Designing a minibinder against bacterial pseudouridine synthase

Target, a bacterial pseudouridine synthase: MPRLILFNKPFGVLSQFTDKGTEGSPRKTLSDFITVPGVYAAGRLDQDSEGLLVLTDDGQLQNRISDPKFKQPKTYWVQVEGVPDEAALKALRTGVTLKDGKTAPAKAEAIPEPENLWPRDPPIRVRKSVPDSWISLTITEGRNRQVRRMTASVGHPTLRLIRAQVGEWTLNGLGTGQWRKA

Starting binder: QFPFGFDSKEHAEFLARQFKKRFGDDAREELREFFERQAPEDDYTEAEAERTLEFLLEQLDKQ

Predicted starting complex, target first:
């Protein structure tokens, strides 16, 4: 039976088990959190992103989860600078033109701050004069830093990015830095 | 080409409207600060960033 691990990745943690040696401060990796042998990430999260990372020991399952051709939906909770109006949300839904092309249709909705949200370490930097808010954004693509580029393109830079769902899998109360078998 | 995307004029007009609505008389300063933060994230050259910001500010002045 393939092993399937759900991990709530903290900010600043590499989506890999080894750090190939940069000078300066060592970066945390998956090996600092996950003790299950023989699993590897199915897809990636940026070092400065948080939330759901799926791991498996099965190459076919990894491919089905991470290969762009399968268009697995991914839902993010996004804390943005400002409060997007309906025109901004509609632009995110219909597609925005990024340097590498127009984005595919997406779901985008304003949401309240997620319940029981763990603090980010380090805290986000906020501007006193500019409110922030949360949106839910569901995409089927995985371009480099895509969510951040999308929200910036409509004038609402991303302050905090949490992947809440990949396909059928959610965090389901999993605390930051914790993992469980799916 | 403008680094924001395929339809740079429409995109610039959209951002100009958003910033004018949100910031009123402060929109010019806010748009400049926004763009100066974002340009390195979007891999702009210095020349691209200067031209793009100038164009964005032109669209804002028309609002």

Every structure and outcome here is a computed prediction, and none has been tested in the laboratory.

1. What happens when the starting binder receives E30→L + D42→Y, both in helix 2? Prediction: the variant scores far below the start, which remains the running best. Binder E30 forms a salt bridge with target R127 that leucine cannot make, while D42 only grazes target K99 and R149. The variant cannot be placed reliably on the target, and either the lost charge or the bulky new ring could be responsible.

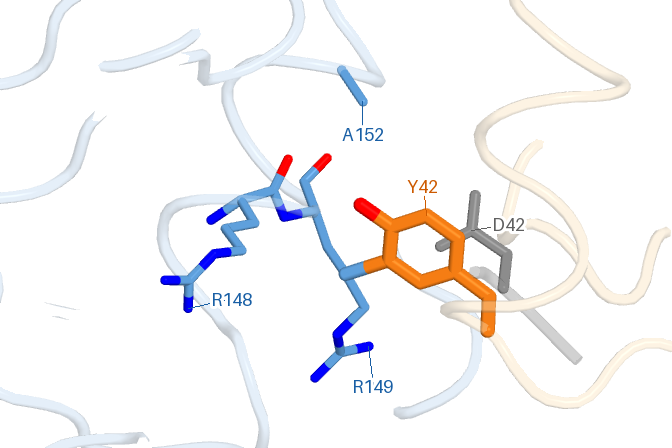
Binder D42→Y is shown with target R148, R149 and A152, the old side chain in gray, the new one in orange and the target residues in blue. Here and below, any dashes link polar atoms that lie close in one sampled model; only those that persist from model to model count as bonds in the text.

2. How does the binder fare with H11→A + F34→I + R37→L? Prediction: it ranks far lower. In helix 1, H11 rests on target S153 and hydrogen-bonds to its backbone. In helix 2, F34 lies against target G155 and P157, and R37 pairs with target E81. Aliphatic side chains can supply neither polar interaction, and no dependable binding mode emerges, but the three effects cannot be separated.

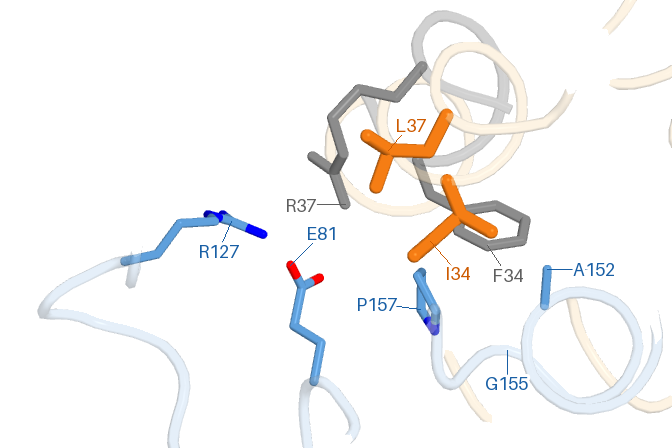
Binder F34→I + R37→L, overlaid on the earlier pose, is shown with target E81, R127, G155 and P157.

3. What about F4→Y + Q38→N + R51→E? Prediction: this set is computed to be strongly unfavorable, with an uncertain placement. Beforehand, binder loop residue F4 brushes target T97, L98 and K99, Q38 sits against target A152 and P157, and R51 in helix 3 has no lasting contact. The shorter asparagine may fail to reach its patch, though the added hydroxyl or reversed charge could also matter.

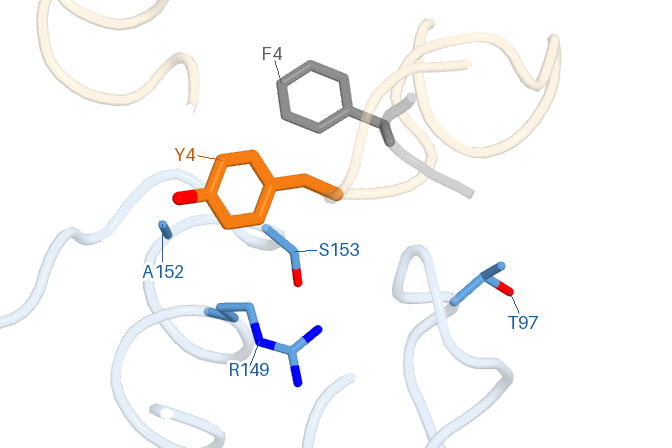
Binder F4→Y appears with target T97, R149, A152 and S153.

4. Where does F14→L + E41→Q leave the design? Prediction: far below the running best. Binder F14, in helix 1, covers a nonpolar patch made of target A87, A88 and V154, whereas E41 in helix 2 hardly reaches target R145. The variant has no trustworthy pose. The lost ring is the likelier cause, although this pair alone cannot establish that.

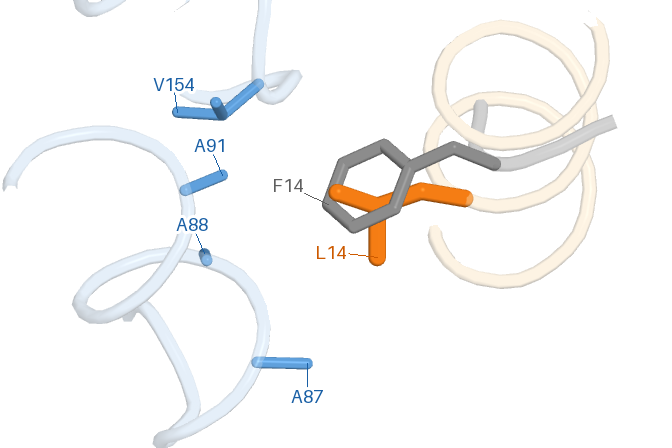
Binder F14→L is drawn with target A87, A88, A91 and V154.

5. What does Q38→E do alone? Prediction: it ranks higher and becomes the running best. This substitution exchanges an amide for a carboxylate of similar size. Binder E38 stays against target P157 but gives up the contact with target A152. A negative charge may suit this arginine-rich region of the target, but E38 makes no salt bridge, so the contacts leave the gain unexplained.

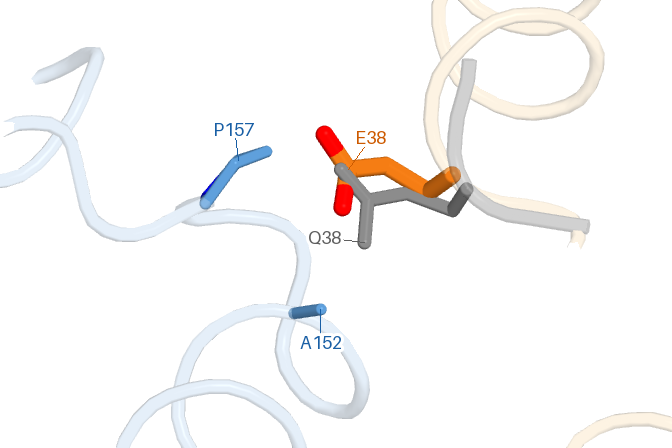
Binder Q38→E is shown beside target A152 and P157.

6. With E38 carried forward, what follows from F4→Q + H11→D? Prediction: modelled binding is much weaker, and the pose becomes uncertain. In the running best, binder F4 only skims target T97, L98 and K99, and H11 now just brushes target T97. Such light contacts explain little. Losing both rings, or bringing a carboxylate near the target backbone, may be costly.

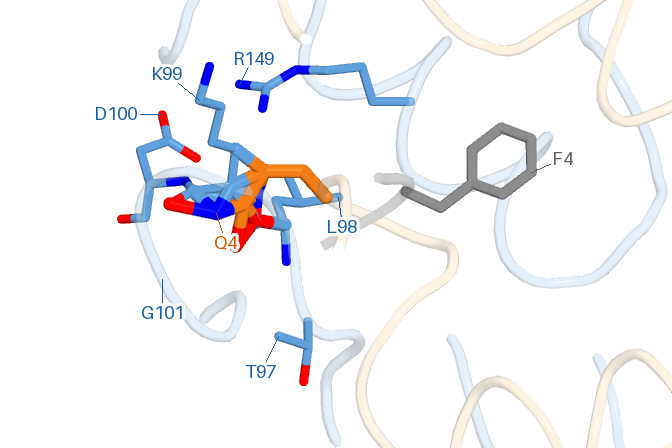
Binder F4→Q appears with target T97 through G101 and R149.

7. How do the helix 1 substitutions F14→Y + R22→N turn out? Prediction: the variant scores far below the running best and has no reliable placement. Tyrosine adds a polar hydroxyl where binder F14 meets target A87, A88 and V154. Binder R22 hydrogen-bonds to the backbone of target G155 and leans on target H156, a reach that asparagine probably lacks. Either substitution could account for the drop.

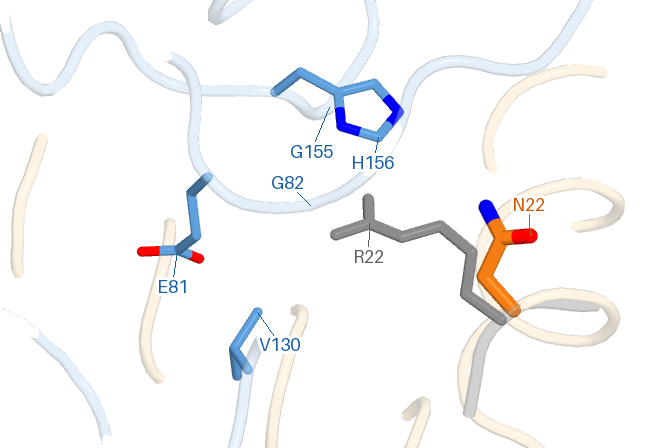
Binder R22→N, overlaid on the earlier pose, is shown with target E81, G82, G155 and H156.

8. And F14→L by itself? Prediction: it is computed to be strongly unfavorable. With nothing else altered, replacing the ring that covers target A87, A88 and V154 leaves no dependable pose, which would be enough to account for variant 4. Leucine is also hydrophobic, so the patch seems to call for the size and flat shape of phenylalanine.

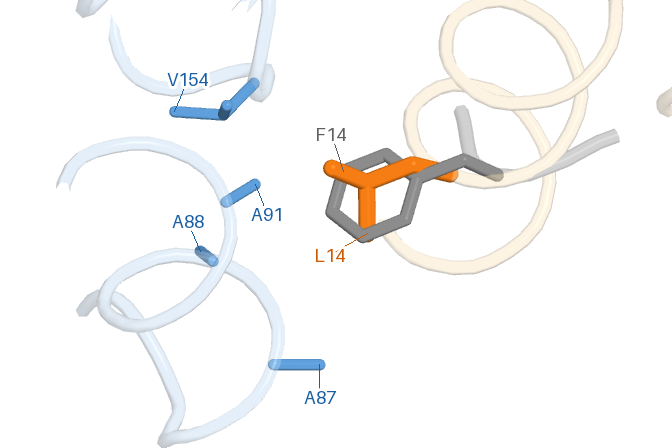
The single binder substitution F14→L is shown with target A87, A88, A91 and V154.

9. What comes of S8→H + D42→L? Prediction: the pair scores above the running best and is kept. Neither old residue has a steady contact in that design, and the new H8 in helix 1 makes none. L42, however, settles against target R149, plausibly along the nonpolar stem of the arginine. Binder F4, E38 and E41 also gain packing against target T97, A152 and R145, respectively. The contacts point toward L42, but its effect is not isolated here.

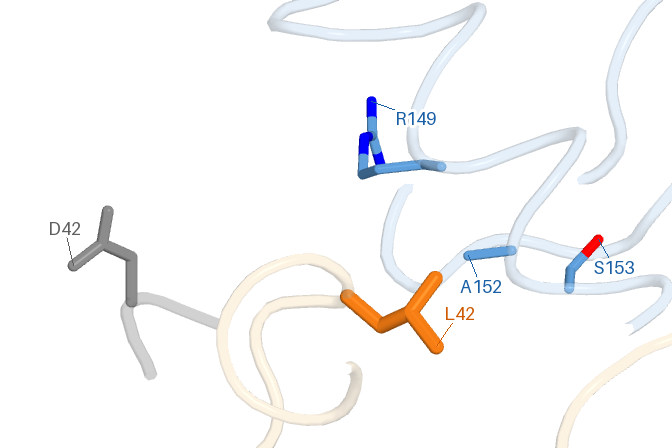
Binder D42→L is shown with target R149, A152 and S153, the old binder overlaid on the new pose.

10. What if two charges are reversed, with K21→E + E30→K? Prediction: the variant ranks far lower. The salt bridge from binder K21 to target D85 gives way to two acids close together, and K30 has no contact where E30 pairs with target R127. Binder Q18 also shifts its hydrogen bond from target D85 to the backbone of target V154, and R22 leaves target H156. Lost charge complementarity is the likely explanation.

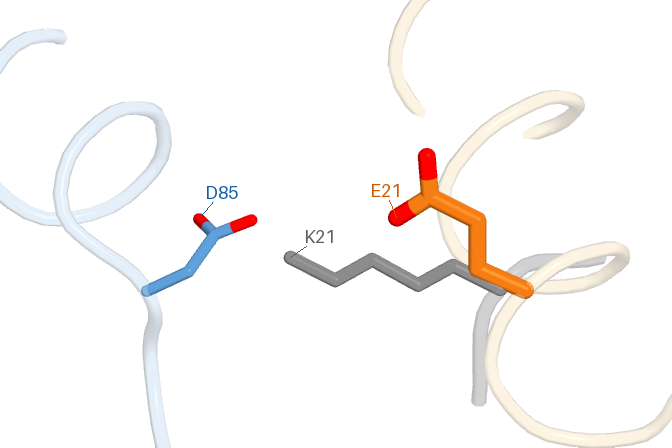
Binder K21→E is drawn beside target D85.

11. How does F6→Q + H11→T + A39→G compare? Prediction: it is computed to be favorable and becomes the running best. Binder F6 and H11 both rest on target S153, with H11 bonded to its backbone. Afterward, Q6 has no steady partner and T11 hydrogen-bonds to the backbone of target T97. Binder D7 and H8 close against target T97, F4 moves from there to target K99, and E38 leaves target A152. Position 39 has no lasting contact either way. Helix 1 may fit the target loop better, though no single substitution can take the credit.

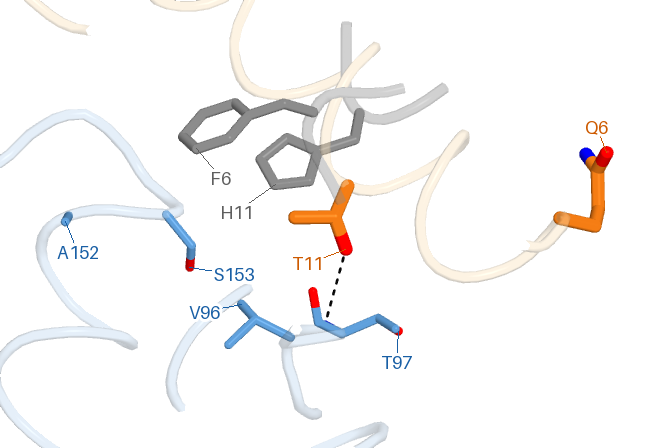
Binder H11→T + F6→Q appears with target V96, T97, A152 and S153.

12. On that design, what is the effect of L42→E? Prediction: expected binding is much weaker, with no reliable pose. Binder L42 lies against target R149 and A152. An acid might seem a natural partner for arginine, but this single substitution suggests that the site rewards nonpolar packing, in keeping with the gain when leucine replaces aspartate in variant 9.

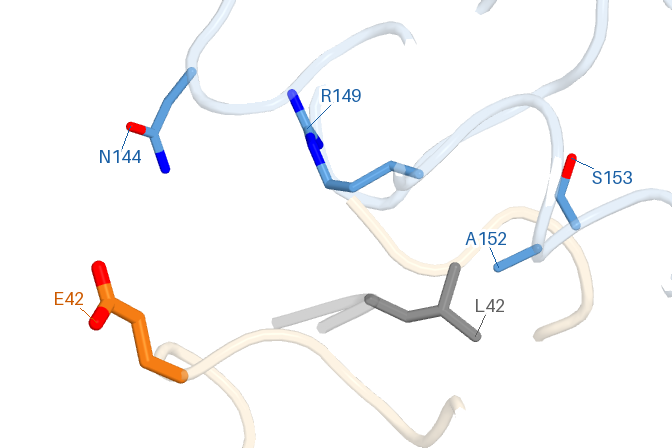
Binder L42→E, overlaid on the earlier pose, is shown with target N144, R149, A152 and S153.

13. What about E41→S, one position away? Prediction: it scores below the running best. Binder E41 now forms a salt bridge with target R145 and rests against target R148, while serine merely grazes target R149. The charge and reach of glutamate appear useful here, so adjacent binder positions can need different chemistry even when both face arginines.

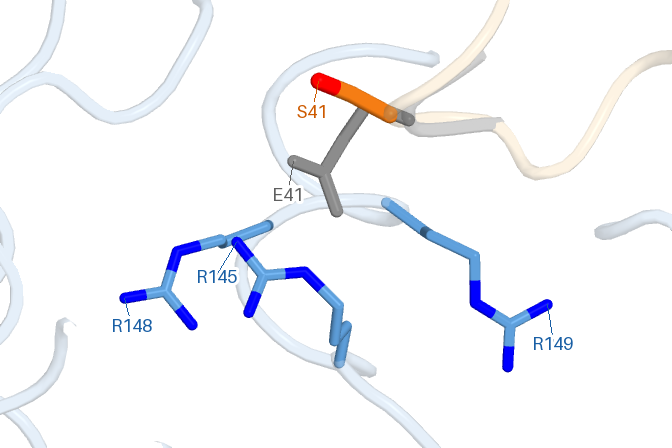
Binder E41→S is drawn with target R145, R148 and R149.

14. How does helix 2 respond to F34→Y + R37→W + E41→K? Prediction: the design ranks far lower. Y34 gains a hydrogen bond to the backbone of target A152 but leaves target G155. W37 lies against target R125, and K41 makes a backbone hydrogen bond to target R145, while the salt bridges to target E81 and R145 disappear. Binder H8 gains a bond to the backbone of target L98, but F4 and Q18 lose target K99 and D85. The new contacts apparently do not repay the losses.

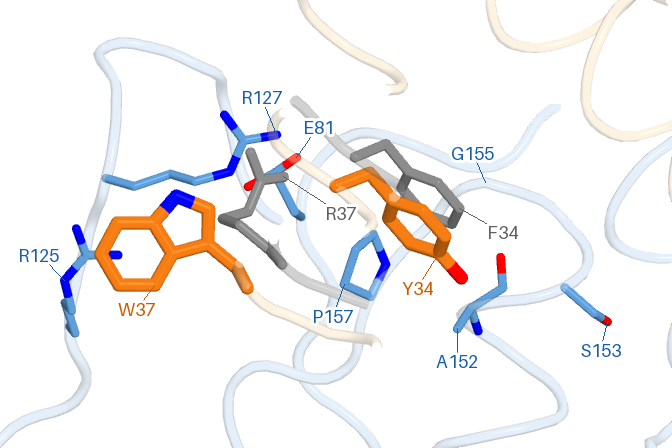
Binder F34→Y + R37→W is shown with target E81, R125, R127, A152, G155 and P157.

15. What does D7→H + K21→N + E30→Q bring? Prediction: computed binding is much weaker. Position 7 still meets target T97, and position 30 only brushes target R127 before and after, but N21 loses the salt bridge to target D85. Binder F4, H8 and T11 also lose contacts along the target loop, although D43 gains packing against target K99 and a salt bridge with target R149. As in variant 10, losing K21 is a plausible but unproven cause.

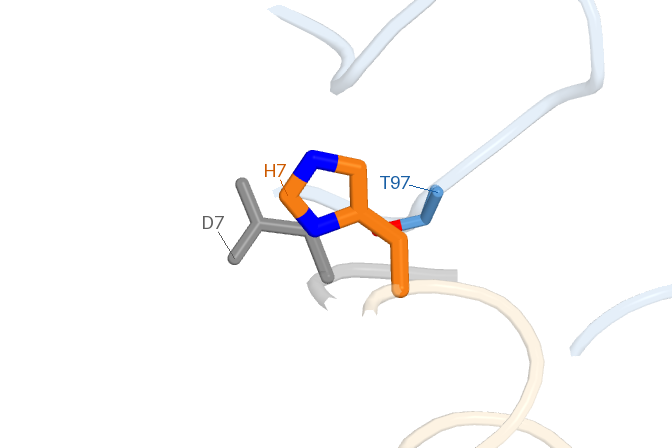
Binder D7→H appears beside target T97.

16. What happens with three shorter side chains, Q18→A + E41→D + L42→V? Prediction: the set is computed to be strongly unfavorable, and the binder shifts on the target. A18 cannot hydrogen-bond to target D85, D41 loses target R145 and R148, and V42 no longer holds target R149 and A152. Binder F4 also leaves target K99. Keeping charge or hydrophobicity may not suffice when reach is lost.

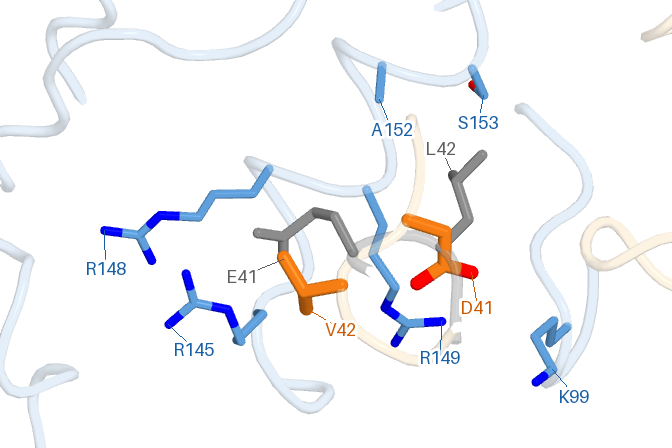
Binder E41→D + L42→V is drawn with target K99, R145, R148, R149 and A152.

17. Where does F34→L + L42→V + Y44→P rank? Prediction: far lower, with no dependable placement. Binder F34 covers target A152, G155 and P157, and L42 meets target R149 and A152, so smaller side chains may loosen both patches. Y44 scarcely reaches target K99, but proline could reshape that binder loop. The individual costs remain unknown.

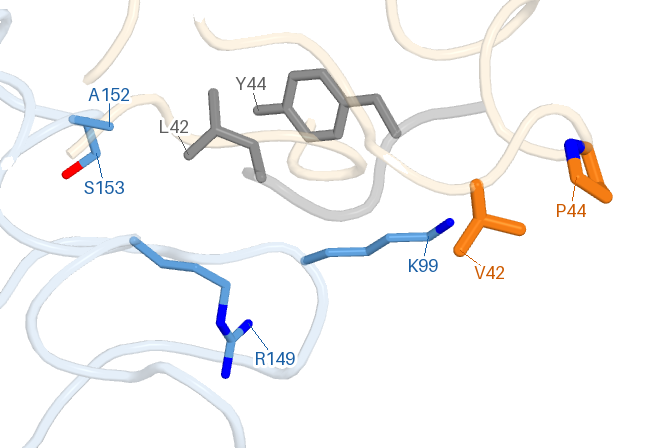
Binder L42→V + Y44→P, overlaid on the earlier pose, is shown with target K99, R149, A152 and S153.

18. What results from H8→Y + Q18→S? Prediction: the variant scores below the running best. Binder H8 nestles against target T97 and L98, and Q18 hydrogen-bonds to target D85, but neither replacement keeps a steady contact. Binder F4, T11 and F14 also lose their contacts with target K99, T97 and A91, respectively, suggesting that helix 1 sits less snugly.

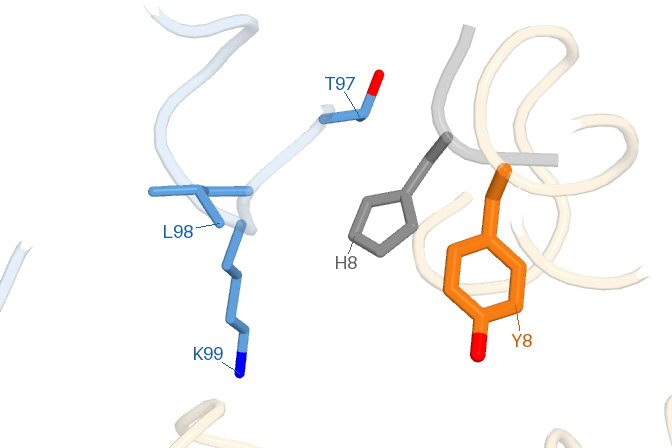
Binder H8→Y appears with target T97, L98 and K99.

The overall best is variant 11, which ranks far higher than the start and has a confidently predicted interface. It carries F6→Q + S8→H + H11→T + Q38→E + A39→G + D42→L.

Final binder: QFPFGQDHKETAEFLARQFKKRFGDDAREELREFFEREGPELDYTEAEAERTLEFLLEQLDKQ

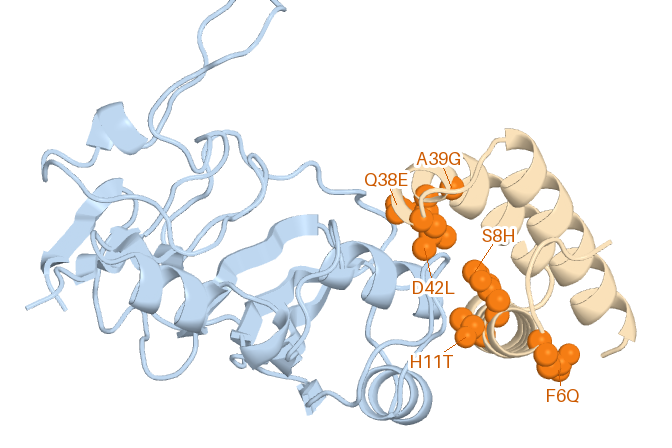
The whole final complex shows the target in pale blue and the binder in pale orange, with side chains that differ from the start as orange spheres.

What does this target want from a binder? The predictions favor phenylalanine at binder position 14 over target A87, A88, A91 and V154, leucine at 42 against target R149 and A152, glutamate at 41 paired with target R145, and glutamate at 38 beside target P157. Single substitutions support each of these choices.

With less certainty, because the substitutions come in groups, they favor F34 over target A152, G155 and P157, Q18 and K21 facing target D85, R22 reaching the backbone of target G155, and R37 paired with target E81. Binder F4, D7, H8 and T11 line the target loop from T97 to K99. The predictions argue against replacing the ring at binder position 14, putting an acid at 42 or opposite target D85, and shortening side chains that must reach across the interface.